Researcher: The target is a bacterial autotransporter domain-containing protein, possibly just one domain of it. What is the site like?

Modeller: It is a stretch of strands and loops, rich in glycine and serine, where much of the backbone is within reach. The complexes are modelled, so every structure and binding outcome here is a prediction, not a measurement.

Researcher: The target sequence is: MAKSGQNANSFVGRWSYRSFLNNADLKAEPNDLLFGSGTIHLKEEAQDRMGGTIGGPGWSLDLHGSLAYGSPMEARFQGQGIVSGAEWIYAYVGWLVPVWPNSTNALQTAAMVGSVTRVIAHPSGNGGASPAGVVASFYAVRQS

The starting design, an 81-residue minibinder and our first reference, is: MERELFEVLKEFFSEEEARQILAQVRQRRANSNYKGGDDSNVRYFFMDLGREVEKRSIDFRITEAVTRLADRILRERARQR

What happens with serine in place of Arg43 and methionine in place of Arg51, both in the binder's third helix?

Modeller: Predicted binding is about the same. Ser43 keeps the hydrogen bond to the target's Gly58 backbone and gains one to Ser84, while the binder's Ser40 loses its own. Met51 gives up backbone hydrogen bonds to the target's Leu34 and Phe35 but lies against them and Gly36. Gains may offset losses.

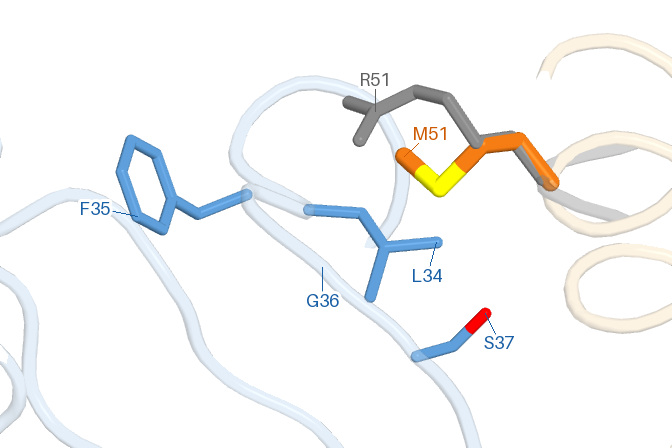
Methionine in place of Arg51 near target Leu34, Phe35 and Gly36, with the old side chain gray, the new one orange and target residues blue. Only one of the repeated predictions is pictured each time, with dashes for its possible hydrogen bonds; the text follows the consensus of the predictions, so the two can differ.

Researcher: How about threonine in place of Arg29, in the second helix, with serine in place of Thr67, in the fourth?

Modeller: Predicted binding is much weaker. Arg29 hydrogen-bonds to the target's Gly125 backbone, which threonine seems too short to reach. Ser67 still meets the target's Pro57 but leaves Gly56. Either replacement could be responsible.

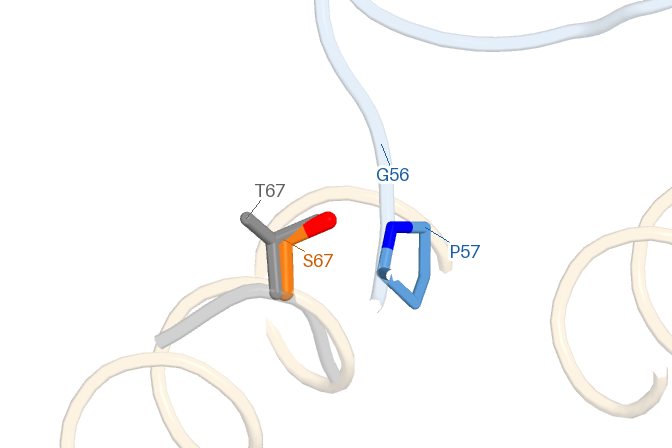
Serine in place of Thr67, beside target Gly56 and Pro57.

Researcher: And serine in place of Tyr44 with histidine in place of Lys55, both in the third helix?

Modeller: That pair is computed to be very unfavorable. In the reference, Tyr44 rests on the target's Gly125 and Lys55 lies against its Asn31 and Leu34. The mutant cannot be placed reliably on the target, so its contacts offer no explanation.

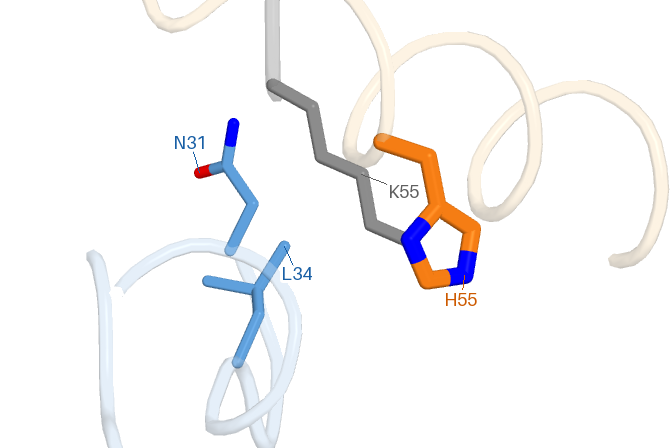
Histidine in place of Lys55, with target Asn31 and Leu34.

Researcher: What about glutamate in place of the loop residue Asn33, alanine in place of Met47 and glutamine in place of Glu54?

Modeller: Predicted binding becomes far weaker. Position 33 stays peripheral. In the third helix, Gln54 trades a salt bridge with the target's Arg18 for hydrogen bonds to Ser37 and Gly38. Ala47 loses methionine's contact with the target's Gly58, Trp59 and Trp88. Uncovering that hydrophobic patch is a plausible cause, though it is not isolated.

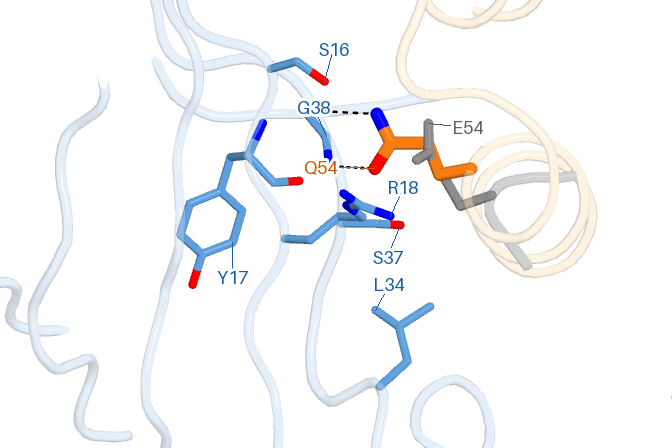
Glutamine in place of Glu54, near target Arg18, Ser37 and Gly38.

Researcher: What does glutamate in place of Ala70 do?

Modeller: Predicted binding is weaker. Ala70, in the fourth helix, sits against the target's Pro57. Glutamate instead hydrogen-bonds to the neighboring Gly58 backbone, and the binder's Arg43 loses its bond there. A small nonpolar group probably suits the proline ring better than a charge.

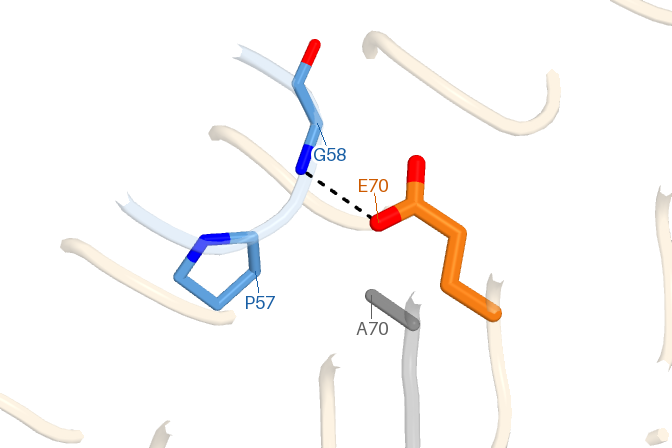
Glutamate in place of Ala70, beside target Pro57 and Gly58.

Researcher: And lysine in place of Asn33?

Modeller: It leaves predicted binding essentially unchanged. Either side chain only grazes the target's Asn126 and Gly127, so this loop position appears to contribute little.

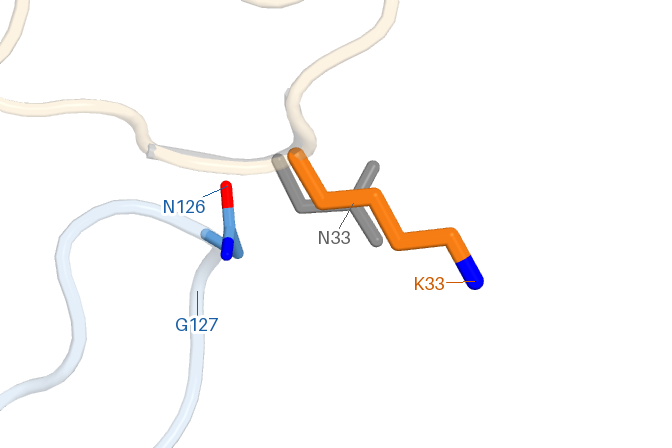
Lysine in place of Asn33, near target Asn126 and Gly127.

Researcher: Suppose we combine threonine in place of Arg43, glutamine in place of Glu54 and proline in place of Phe60.

Modeller: The combination is computed to be roughly neutral. Thr43 stays against the target's Gly58 and Ser84, without the hydrogen bond. Gln54 again swaps the salt bridge for a bond to the target's Ser37. Pro60, in the fourth helix, keeps the target's Gln143 but leaves Ser16. The salt bridge therefore looks dispensable.

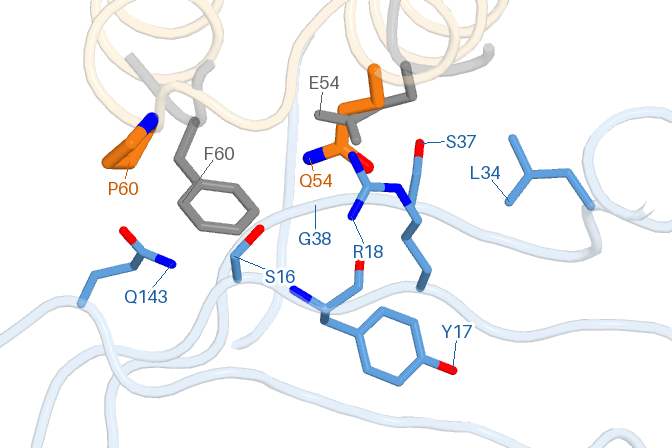
Glutamine in place of Glu54 and proline in place of Phe60, with target Ser16, Arg18, Ser37 and Gln143.

Researcher: What about asparagine in place of Arg29, alone?

Modeller: Much weaker binding is predicted. The hydrogen bond to the target's Gly125 backbone disappears, as does the one between the binder's Ser40 and the target's Ser84. Like threonine, asparagine makes no lasting contact, suggesting that polarity without arginine's reach is insufficient.

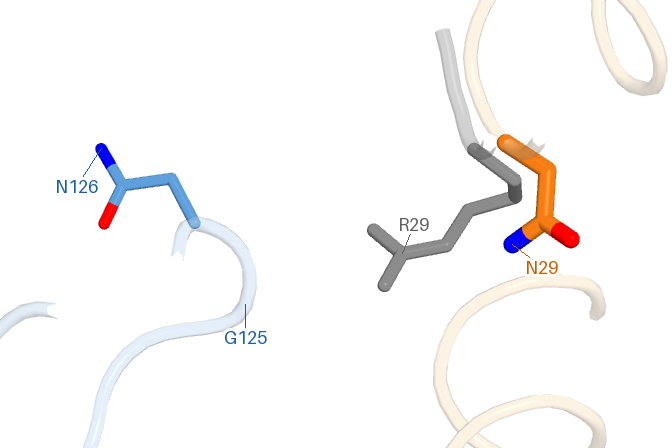
Asparagine in place of Arg29, near target Gly125 and Asn126.

Researcher: How does the mutant with histidine in place of Ser32 and asparagine in place of Ser40 fare?

Modeller: It is computed to be strongly unfavorable. His32, in a loop, settles against the target's Asn126, which serine only brushes. Asn40, in the third helix, touches the target's Ser84 but loses the hydrogen bond. The neutral first mutant also lacks that bond, so added bulk at either position may matter.

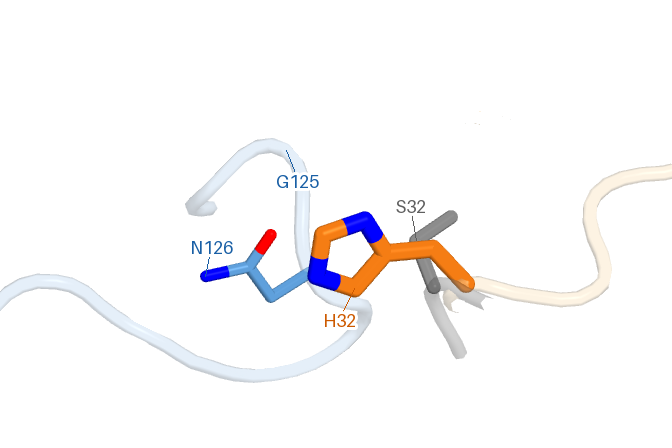
Histidine in place of Ser32, near target Gly125 and Asn126.

Researcher: Take glutamine in place of Arg28, lysine in place of Arg43 and methionine in place of Phe60.

Modeller: Predicted binding is weaker. Gln28, in the second helix, loses a marginal contact with the target's Asn126, and Lys43 keeps the target's Ser84 but leaves Gly58. Met60 spreads onto the target's Arg14 and Thr39, but that broader contact evidently does not make the combination favorable.

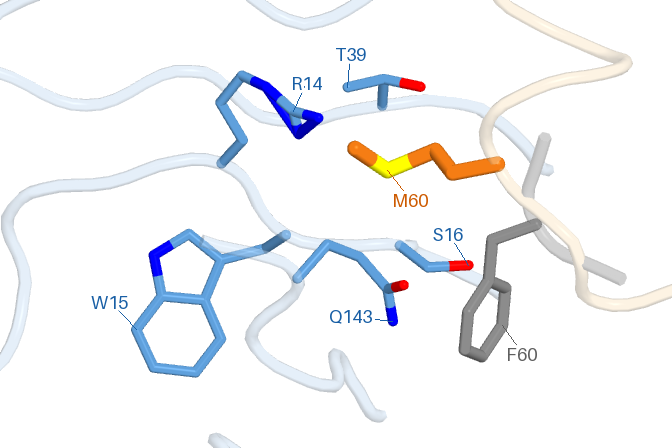
Methionine in place of Phe60, among target Arg14, Ser16, Thr39 and Gln143.

Researcher: What about leucine in place of Phe46, leucine in place of Glu54 and threonine in place of Ile58?

Modeller: Predicted binding is stronger, and this mutant becomes the reference. Leu46, in the third helix, meets the target's Pro57 as phenylalanine does. Leu54 lies against the target's Arg18 and Ser37 without a salt bridge. The binder's loop position 58 makes no lasting target contact either way. The contacts do not reveal which replacement helps.

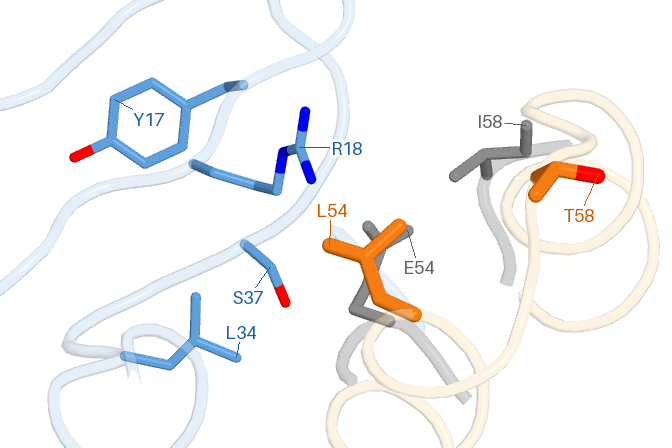
Leucine in place of Glu54 and threonine in place of Ile58, with target Arg18 and Ser37.

Researcher: From there, what of glutamate in place of Tyr34, threonine in place of Leu54 and arginine in place of Lys55?

Modeller: These are computed to be unfavorable together. Thr54 adds a hydrogen bond to the target's Ser37, and Arg55 forms a salt bridge with its Asp32 but leaves its Leu34. In the binder's loop, Glu34 still touches the target's Gly125, now without an aromatic ring. Lost nonpolar contact may outweigh the new polar bonds.

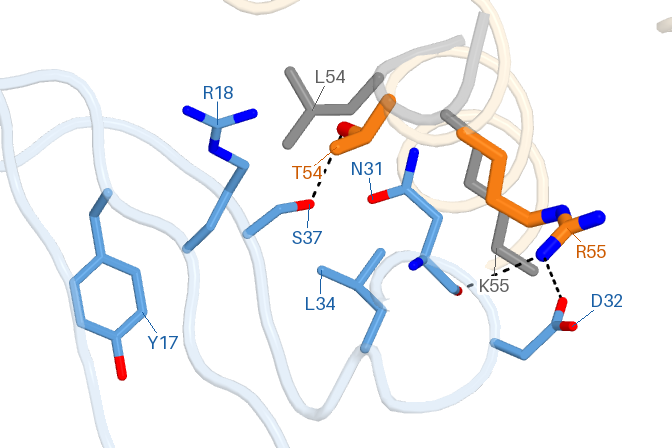
Threonine in place of Leu54 and arginine in place of Lys55, near target Asn31, Asp32, Leu34 and Ser37.

Researcher: And isoleucine in place of Thr67?

Modeller: It makes predicted binding weaker. Both side chains meet the target's Gly56 and Pro57, so local contacts don't explain it. Farther away, the binder's Lys55 loses its hydrogen bond to the target's Asn31 and its contact with Leu34, perhaps because the larger group shifts the binder.

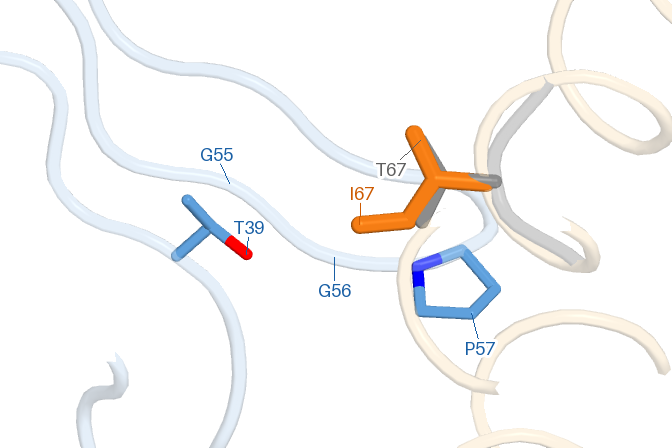
Isoleucine in place of Thr67, beside target Gly56 and Pro57.

Researcher: What happens with glutamine in place of Tyr44?

Modeller: Predicted binding is far weaker. As with the mutant carrying serine here, no dependable bound arrangement emerges. Glycine has no side chain, so tyrosine's flat ring can lie close to the backbone at the target's Gly125, a fit that neither polar substitute is likely to reproduce.

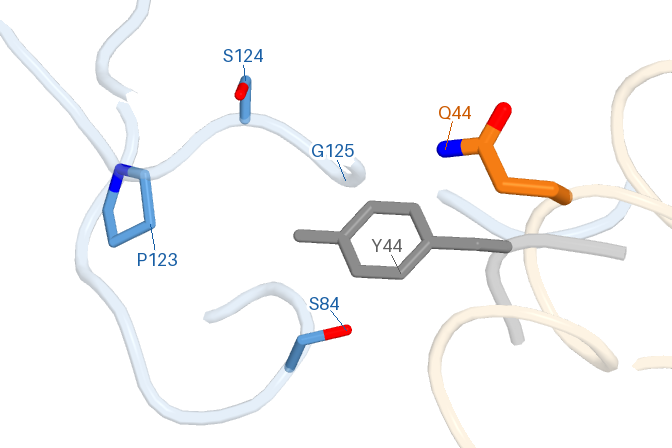
Glutamine in place of Tyr44, with target Ser84, Ser124 and Gly125.

Researcher: How about serine in place of Leu54?

Modeller: That is computed to be favorable, giving a new reference. Where leucine merely leans on the target's Arg18 and Ser37, serine hydrogen-bonds to Ser37, and the binder's backbone at positions 54 and 57 bonds to Arg18. Small size may allow a closer approach. The Ser37 bond alone is no guarantee, since glutamine and threonine make it in mutants that do not improve.

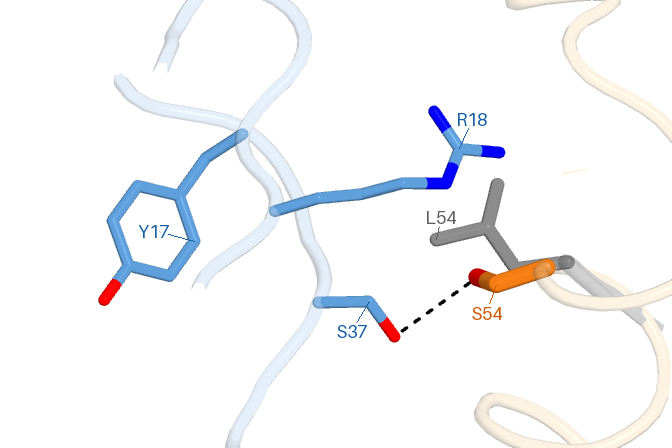
Serine in place of Leu54, beside target Arg18 and Ser37.

Researcher: What about methionine in place of Arg51 with leucine in place of Val66?

Modeller: Stronger binding is predicted, so this becomes the reference. Met51 trades arginine's backbone hydrogen bonds for nonpolar contact with the target's Leu34 and Gly36. Leu66, in the fourth helix, keeps the target's Pro57 covered with a larger side chain. The bonds to the target's Arg18 vanish. Better hydrophobic fit is a reasonable inference, but Met51 also appears in a neutral mutant, and neither replacement can take sole credit.

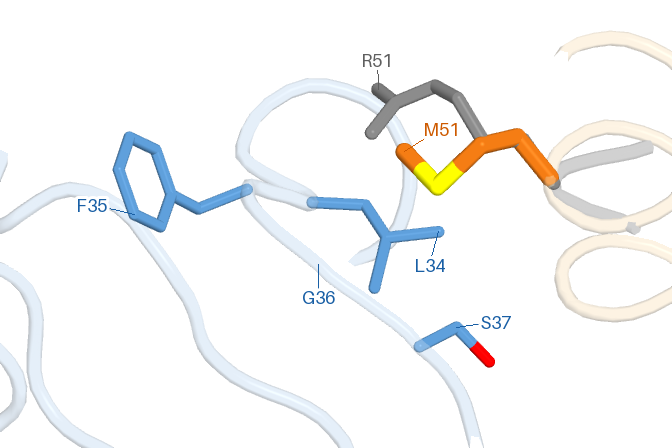
Methionine in place of Arg51, near target Leu34 and Gly36.

Researcher: And lysine in place of Arg29 with leucine in place of Tyr34?

Modeller: Predicted binding turns weaker. Lysine keeps the charge but not the hydrogen bond to the target's Gly125, and leucine scarcely reaches that glycine, which tyrosine covers. Both replacements seem to loosen the hold on the same loop.

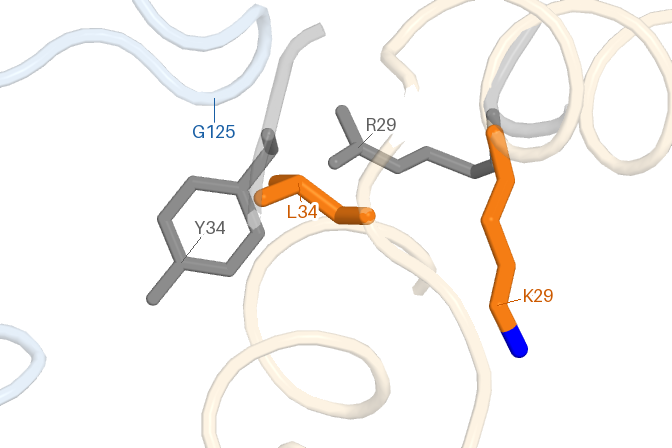
Leucine in place of Tyr34 and lysine in place of Arg29 near target Gly125, with the old binder laid onto the new pose.

Researcher: Consider alanine in place of Ser54, asparagine in place of Thr67 and aspartate in place of Ala70.

Modeller: The set is computed to be highly unfavorable. Ala54 cannot hydrogen-bond to the target's Ser37, though its backbone bonds to Arg18. Asn67 only skims the target's Gly56 and Pro57. Asp70 leaves that proline for the Gly58 backbone, echoing glutamate and again suggesting that an acid fits poorly here.

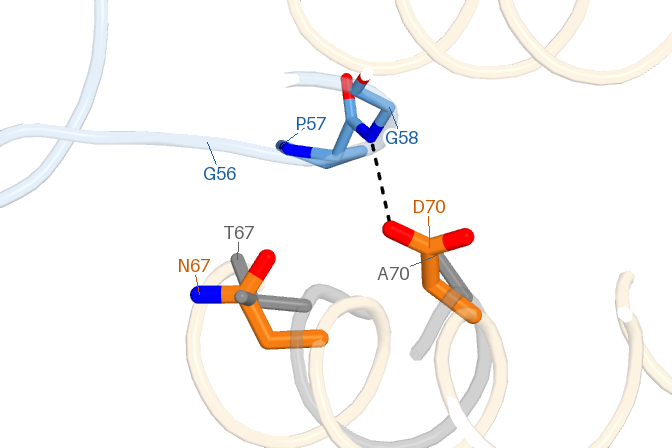
Aspartate in place of Ala70 and asparagine in place of Thr67, beside target Gly56, Pro57 and Gly58.

Researcher: What about glutamine in place of Ser40, alanine in place of Lys55 and phenylalanine in place of Leu66?

Modeller: Predicted binding is a great deal weaker. Gln40 loses the hydrogen bond to the target's Ser84. Ala55 keeps the target's Asn31 but falls short of Leu34. Phe66 still meets the target's Pro57, although its bulk could be awkward. Their effects cannot be separated.

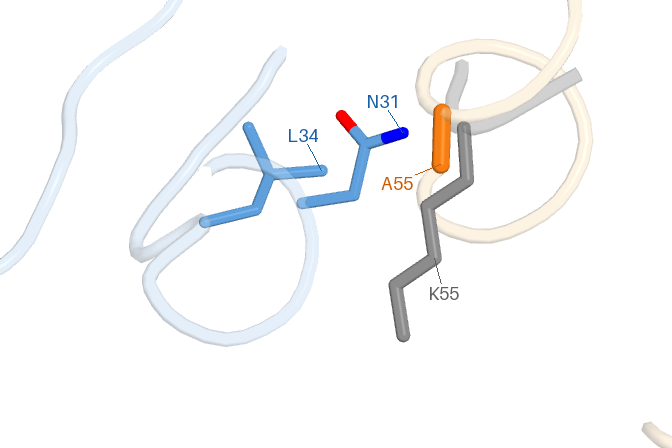
Alanine in place of Lys55, near target Asn31 and Leu34.

Researcher: Which design is best overall?

Modeller: The current reference, carrying Leu46, Met51, Ser54, Thr58 and Leu66. Its predicted binding is much stronger than the starting design's, and its interface is modelled with confidence.

Its sequence is: MERELFEVLKEFFSEEEARQILAQVRQRRANSNYKGGDDSNVRYFLMDLGMEVSKRSTDFRITEALTRLADRILRERARQR

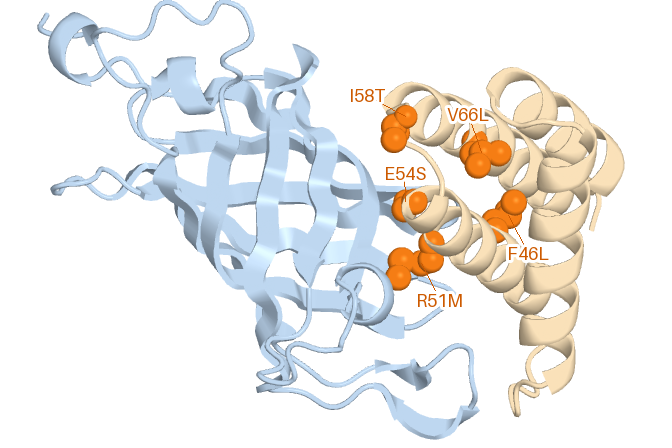
The final complex, with the target pale blue, the binder pale orange and side chains that differ from the start as orange spheres.

Researcher: So what does this target want from a binder?

Modeller: The predictions favor a close fit to its glycine-rich backbone. At the target's Gly125, that means the binder's Arg29 for a long-reaching hydrogen bond and Tyr44 for a flat ring, probably helped by Tyr34. Around the target's Gly56 and Pro57, they favor the binder's Thr67, a small nonpolar Ala70 and an aliphatic Leu66. Small polar Ser54 suits the target's Ser37.

With less certainty, because these positions change only in combinations, they favor Met47 over the target's Trp59 and Trp88, Met51 and Lys55 against its Leu34, and Ser40 at its Ser84. Binder position 33 looks tolerant, and 43 and 60 accept some changes.

The predictions argue against shortening Arg29, removing Tyr44's ring, enlarging Thr67 or putting an acid at position 70. They also caution against valuing a new salt bridge or hydrogen bond when it costs an existing close fit.